Researcher: The target is a pentatricopeptide repeat-containing protein from Trapa, possibly a single domain: MYASCLSSAESDSFIDLPDCKHDPVRSVFKKMPKRNVVAWNTLITWYVRTERYTKTISQFRMMIKTVIKPSPVSFINVFPAVSGVGRIKLANYLYGLVLKLGHDFVGDLYIISSTIVMYAELGCLDIARKIFELWRSTRKF

The starting nanobody, numbered sequentially along its chain: QVQLVESGGGLVQPGRSLRLSCAASGYISSDSLSAWYRQAPGKQRELVASINGYGETNYADSVKGRFTISRDNGKNTVYLQMNSLKPEDTAVYYCNVRARSYWGQGTQVTVSS

Co-folded model of the target and the binder:
């Protein structure tokens, strides 16, 4: 039997009953025998698409804590959550992480464009412009 | 669906104050970034002030010390207190919530003798 989400400040149901904070993707994630980066990205994407930005950020952080290397998809999906909640220091940390992860990330057009958009949405236009110019200077024709 | 309605704009003399309000119709989570932008004729839209869910603020250099952003989550409203207004502050002021998600229609602020 399936029941609709009921309004509640606290949820304690696992699988048997949905609640108003029930996350069907989170339930599937918990049941997965192996939680690789694709599993984490599915969860992060669900949260960002439903505009649950604090959850998006917390799940990204949890993925890192479990020693799962983020993929380009991980960054692209967490960036809108960062700008949506306006956390400039976190944006700086994530950009630093992109740089630390090396060429495969810094050269990725989607990561760089998403990073630029994130900083622009935060109102950090000088940083956004600097990132664009650095990317242009390293790109081959 | 959330709609944002700005109010409090108008014509004032230099040195005077105005308080802009941005009321939201609908639920906006307490973790949302709220911001005021402005656009003068012939110029690009610029960030004036922002406040996040933790109370951290950011201001354009041109308004620091004169403008104060604040929010009242109980009233679902964001404010911009504008003191010591200058003719250069003349613009349409726009409320923005959650960066790319919600924009208001704008309210005109004109500072002139």
């Amino acid at each position: 039997m399936y029941a609709s989400c009921l309004s509640s400040a606290e949820s304690d149901s696992f699988i048997d009953l949905p609640d108003c904070k029930h996350d069907p993707v989170r339930s599937v994630f918990k049941k997965m025998p192996k939680r690789n980066v694709v599993a984490w990205n599915t969860l992060i994407t669900w949260y960002v698409r439903t505009e649950r930005y604090t959850k998006t950020i917390s799940q990204f952080r949890m993925m890192i804590k479990t020693v799962i290397k983020p993929s380009p998809v991980s960054f692209i999906n967490v960036f809108p959550a960062v700008s949506g909640v306006g956390r400039i220091k976190l944006a700086n940390y994530l950009y630093g992480l992109v740089l630390k992860l090396g060429h495969d990330f810094v050269g990725d057009l989607y990561i760089i464009s998403s990073t630029i958009v994130m900083y622009a949405e935060l109102g950090c236009l000088d940083i956004a412009r600097k990132i664009f110019e650095l990317w242009r200077s390293t790109r081959k024709f | 669906q959330v709609q944002l309605v700005e109010s409090g704009g108008g014509l004032v003399q230099p040195g005077r104050s105005l308080r802009l309000s941005c009321a939201a119709s609908g639920y906006i989570s307490s973790d949302s970034l709220s911001a005021w932008y402005r656009q003068a004729p012939g110029k690009q839209r610029e960030l004036v002030a922002s406040i996040n869910g933790y109370g951290e603020t950011n201001y354009a250099d041109s308004v620091k010390g004169r403008f104060t952003i604040s929010r009242d989550n109980g009233k679902n409203t964001v404010y911009l207190q504008m003191n010591s207004l200058k003719p250069e502050d003349t613009a349409v002021y726009y409320c923005n919530v959650r960066a790319r998600s919600y924009w208001g229609q704008g309210t005109q602020v004109t500072v002139s003798s």

Modeller: All structures and binding outcomes here are computed predictions, not measurements.

Researcher: S101 in the binder's CDR3 only grazes the target's E51 and Y53. What does S101G do?

Modeller: The predicted effect is negative, and the variant has no reliable pose. Such light contact hardly explains that, though glycine may make the loop too flexible.

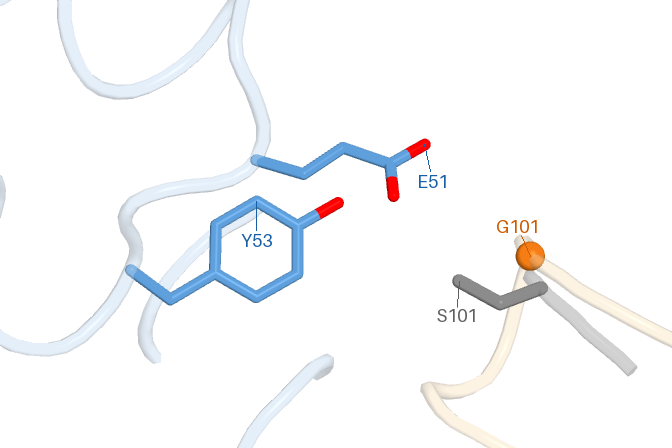
S101G near E51 and Y53, with the old side chain gray, the new one orange and target residues blue. In every panel, a dashed line is a polar contact in that particular model; the description keeps to bonds found in a majority of the models.

Researcher: Also in CDR3, A99 rests against the target's S83 and E121. How does A99N fare?

Modeller: It brings a large predicted loss, with no dependable placement on the target. Alanine probably fits a space too tight for a larger, polar amide.

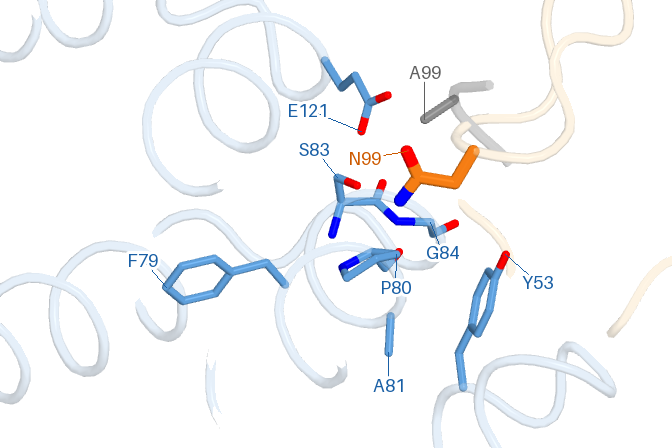
A99N overlaid on the earlier pose, near target S83, G84 and E121.

Researcher: N52 in CDR2 lies against the target's G86 and hydrogen-bonds to its backbone. What about N52R?

Modeller: That variant is far inferior by the score, and its position is unresolved. Arginine may be too long to reproduce the short amide's bond, and it brings positive charge near the target's R87.

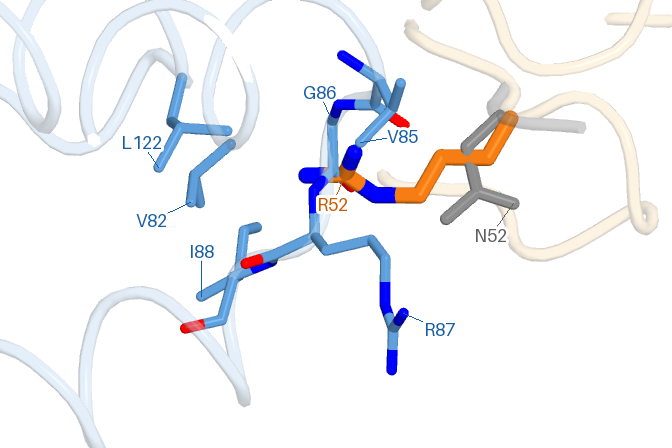
N52R overlaid on the earlier pose, near target G86, R87 and I88.

Researcher: In CDR1, S32 just brushes the target's G84. And S32K?

Modeller: A predicted loss, again without a trustworthy pose. A long, charged side chain may be hard to accommodate there, but the contacts don't establish why.

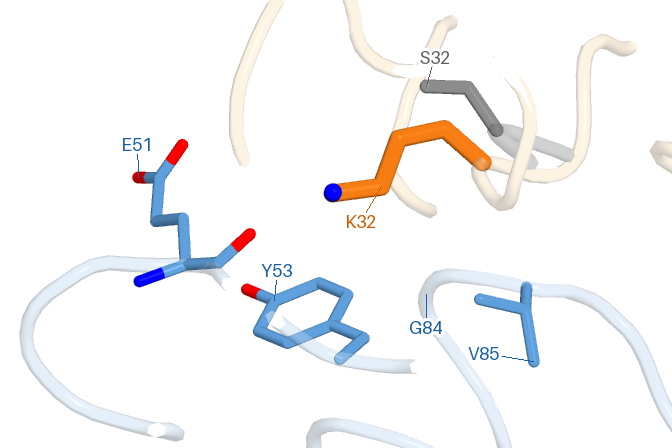
S32K overlaid on the earlier pose, near target Y53, G84 and V85.

Researcher: N58 in CDR2 makes only faint contact with the target's L122. What happens with N58L?

Modeller: The predicted effect is positive, and this variant becomes the current lead. Leucine settles against the target's G123. A nonpolar side chain plausibly suits this patch, since it can be covered without giving up hydrogen bonds to water.

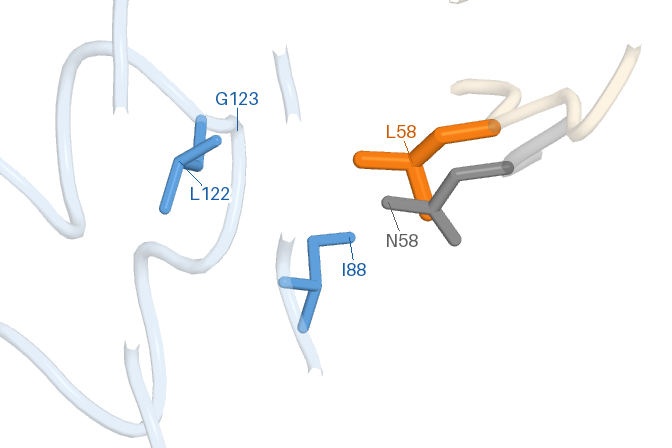
N58L beside target I88, L122 and G123.

Researcher: R98 in CDR3 hydrogen-bonds to the backbone of the target's E51 and leans on Y53. What does R98G give?

Modeller: It is inferior to the current lead by the score. Glycine merely skims the target's G84, while binder D31 loses its packing on target V85, and binder L58 loses G123. Removing the arginine seems to loosen the wider interface in this pose.

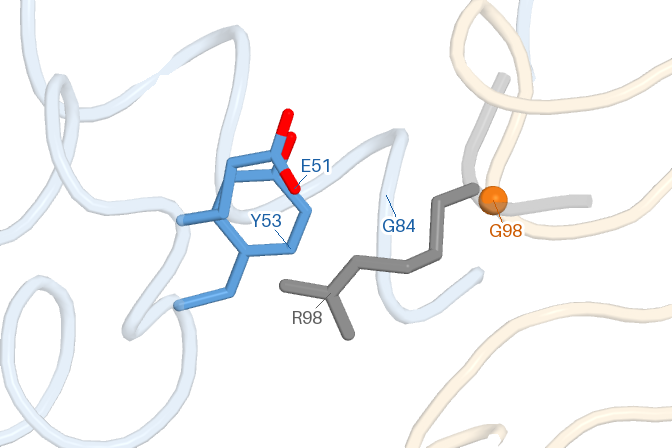
R98G near target E51, Y53 and G84.

Researcher: Back to binder S32 and its light touch on target G84. How about S32F?

Modeller: The result is a predicted loss. Phenylalanine does pack against the target's Y53, and binder R98 trades its backbone bond to E51 for packing and a salt bridge with that residue. However, binder R100 comes away from target P80. The ring's new contact may not repay the disturbance to CDR3.

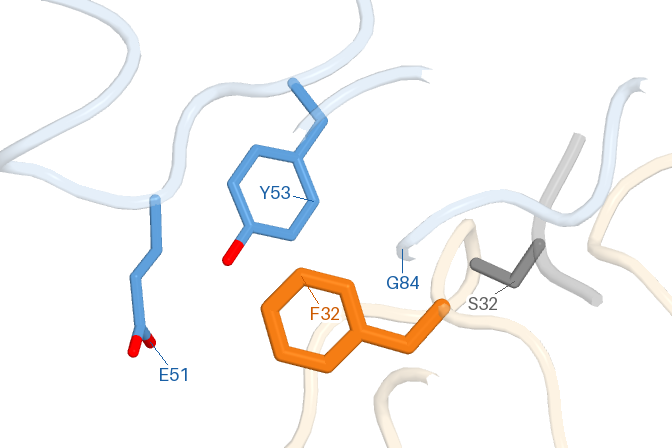
S32F near target E51, Y53 and G84.

Researcher: D31 in CDR1 hydrogen-bonds to the target's T54 and sits against V85. What comes of D31I?

Modeller: The predicted effect is strongly negative, and no convincing pose emerges. Isoleucine could in principle pack against valine, but its side chain cannot hydrogen-bond, which suggests the polar link to T54 matters.

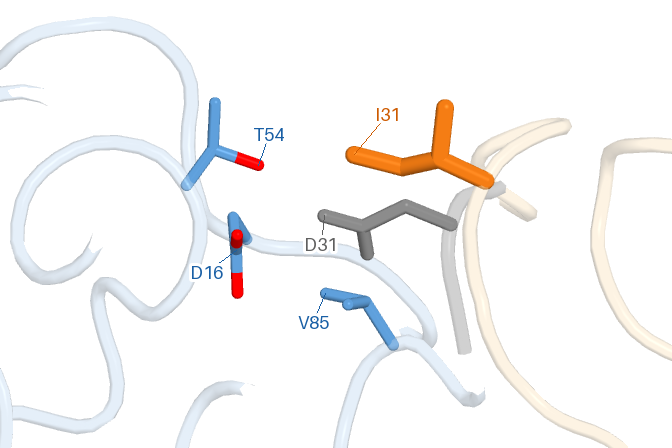
D31I near target D16, T54 and V85.

Researcher: What if binder S32, still grazing target G84, is mutated to proline, S32P?

Modeller: That gives a large predicted loss and an uncertain pose. Proline restricts the backbone, so it may distort CDR1 between D31 and L33, both of which grip the target.

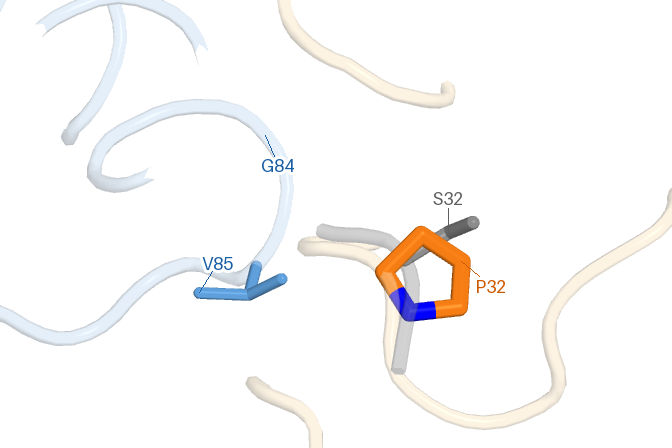
S32P beside target G84 and V85.

Researcher: Take Y27Q, S32F and Y54W together. In CDR1, Y27 has no stable target contact and S32 brushes G84, while Y54 in CDR2 rests on the target's R87. How does that compare?

Modeller: It is superior by the score and becomes the current lead, keeping L58. The pose shifts. Binder W54 spans the target's V85 and R87, F32 meets the target's Y53, and Q27 still makes no lasting contact. Binder R98 again swaps its backbone bond for packing and a salt bridge with E51, while the L58 contact with G123 and the R100 contact with P80 disappear.

Tryptophan's broader ring could suit both valine and the flat end of arginine, but no single mutation can take the credit. S32F alone was a predicted loss, so its companions evidently matter.

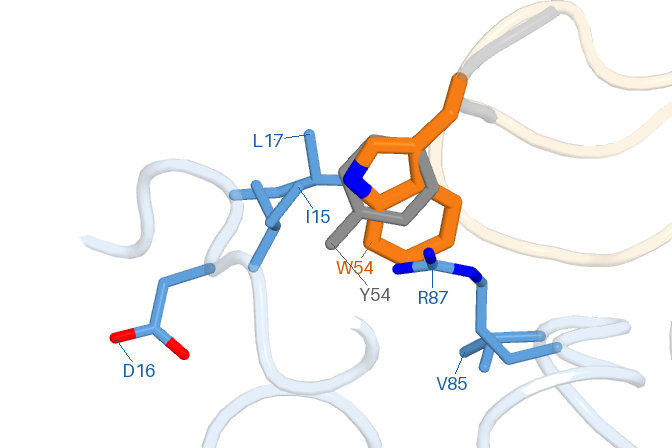
Y54W near target V85 and R87, with the old binder overlaid on the new pose.

Researcher: Binder R98 now packs against the target's E51 and Y53, with a salt bridge to the first and a hydrogen bond to the second. What does R98G do here?

Modeller: This time there is a predicted gain, making it the current lead. Glycine has only glancing contact with the target's Y53 and G84, but the pose moves again. Binder R100 regains target P80 and forms a salt bridge with E121, and binder S101 hydrogen-bonds to Y53. With F32 now also against Y53, removing the bulky arginine may let CDR3 settle more closely. The same mutation can thus go either way depending on its surroundings.

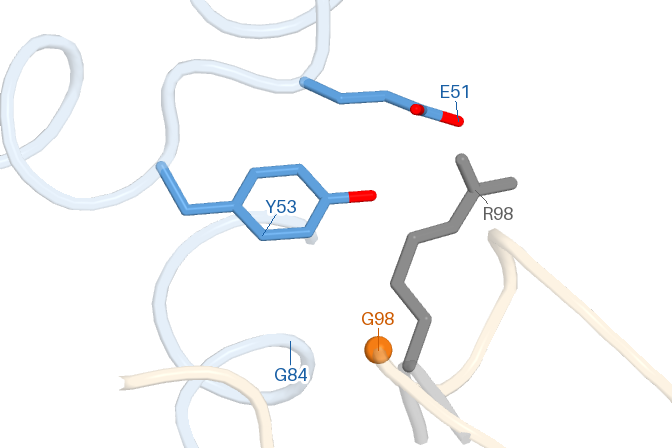
R98G in the triple-mutation background, near target E51, Y53 and G84.

Researcher: Binder A99 still sits against the target's S83 and E121. And A99E?

Modeller: It is far inferior by the score, with no reliable pose. Glutamate would put negative charge beside E121. Since neutral asparagine also fared badly, crowding is the likelier shared cause.

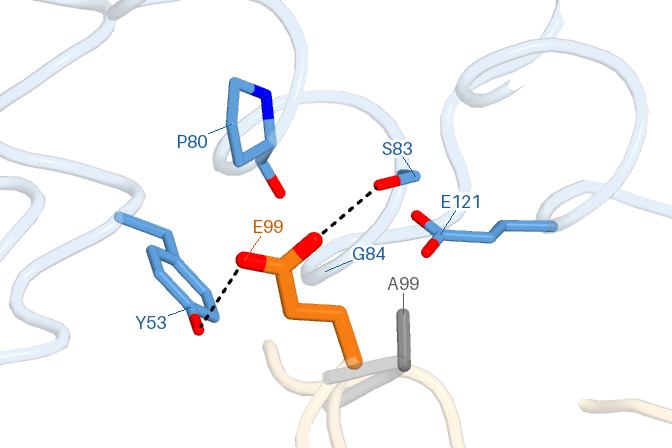
A99E near target P80, S83 and E121.

Researcher: Consider S29M, S30R and L33T in CDR1. Neither serine touches the target consistently. L33 packs against the target's V85 and G86, and its backbone hydrogen-bonds to that of G84.

Modeller: Together they cause a large predicted loss, and the binder cannot be placed with confidence. Threonine could keep the backbone bond but offers less nonpolar surface. That makes L33T a suspect, though the other two mutations may contribute.

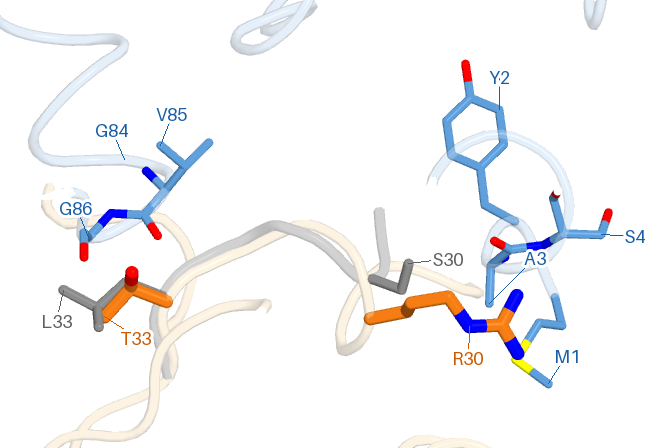
L33T and S30R overlaid on the earlier pose, with target G84, V85, G86 and M1 to S4.

Researcher: What about L33E, S101K and Y102R? L33 has those same contacts. In CDR3, S101 hydrogen-bonds to the target's E51 and Y53, and Y102 to E51.

Modeller: The predicted effect is sharply negative, with no settled pose. Positive charges might seem to suit E51, but they replace residues already bonded to it, while glutamate puts charge against the target's nonpolar V85. The three effects can't be separated.

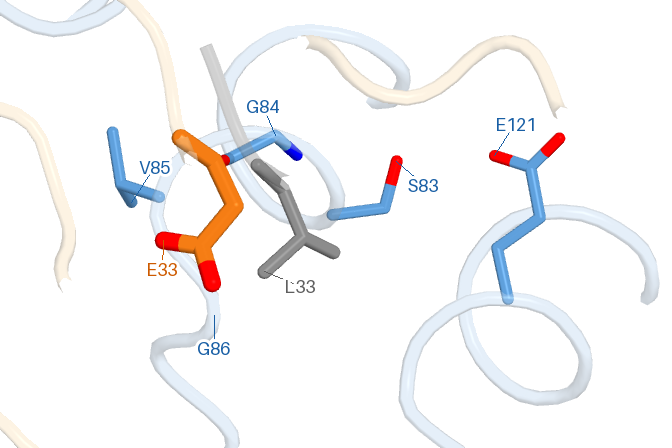
L33E near target G84, V85, G86 and E121.

Researcher: How do S29H, G98A and Y102M fare together? Binder S29 has no regular target contact, G98 skims the target's Y53 and G84, and Y102 hydrogen-bonds to E51.

Modeller: They are far inferior by the score. H29 stays clear of the target, A98 keeps the same faint contacts, and M102 has no lasting contact. Losing the tyrosine hydroxyl's bond to E51 may matter, as may reduced flexibility at position 98, but neither is isolated.

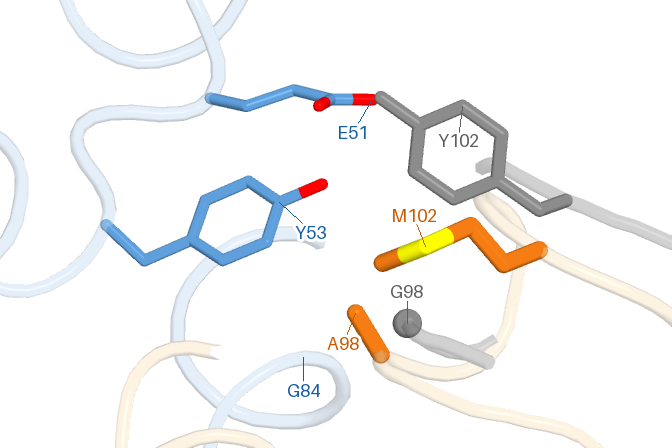
G98A and Y102M near target E51, Y53 and G84.

Researcher: Binder N52 still lies on the target's G86 and bonds to its backbone. What does N52K do?

Modeller: It produces a large predicted loss. Lysine packs against the target's G86 and I88, but the hydrogen bond is gone. As with arginine, a long, positive side chain appears to be a poor substitute for the short amide.

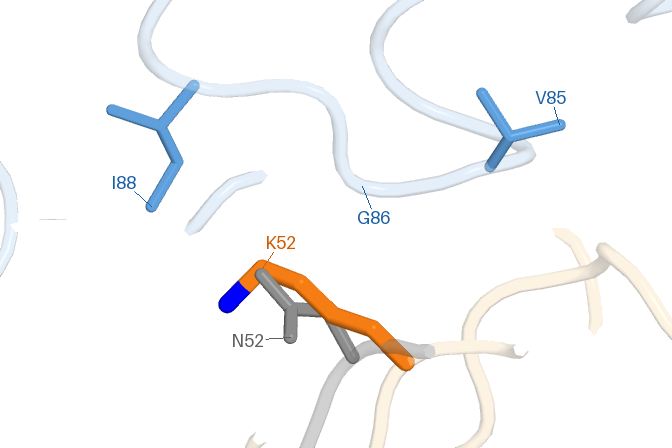
N52K near target V85, G86 and I88.

Researcher: Which design is best overall?

Modeller: The one carrying Y27Q, S32F, Y54W, N58L and R98G. It is far superior to the start by the score, and its interface is predicted with confidence: QVQLVESGGGLVQPGRSLRLSCAASGQISSDFLSAWYRQAPGKQRELVASINGWGETLYADSVKGRFTISRDNGKNTVYLQMNSLKPEDTAVYYCNVGARSYWGQGTQVTVSS

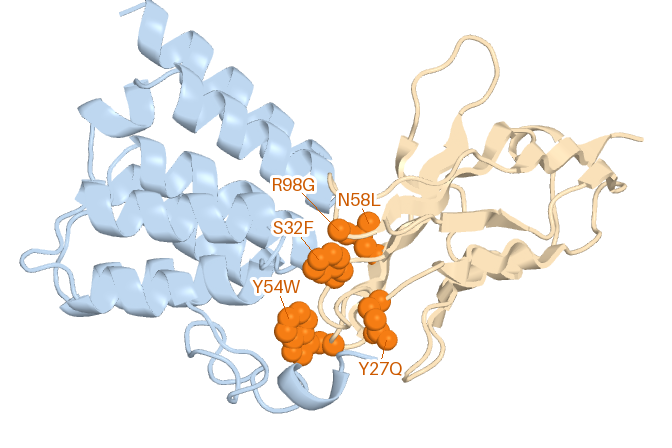
The final complex, with the target pale blue, the binder pale orange and side chains that differ from the start as orange spheres.

Researcher: So what does this target want from a binder?

Modeller: The predictions favor close contact with the target's G84 to R87 stretch. Binder L33 supplies a backbone bond and nonpolar packing, N52 a short amide for G86's backbone, and W54 a broad ring across V85 and R87. Binder D31 adds a hydrogen bond to nearby T54.

In CDR3, they favor a small residue at 99, R100 against the target's P80 and E121, and hydroxyls at 101 and 102 for the target's E51, with S101 also reaching Y53. F32 on Y53 and glycine at 98 are favored only in combination with the other retained mutations. Leucine at 58 helps early, although its contact does not persist.

They disfavor larger polar residues at 99, long positive ones at 52, lysine or proline at 32, and losing the polar side chain at 31. Replacing L33 or Y102 also looks risky, though that evidence comes only from combined mutations.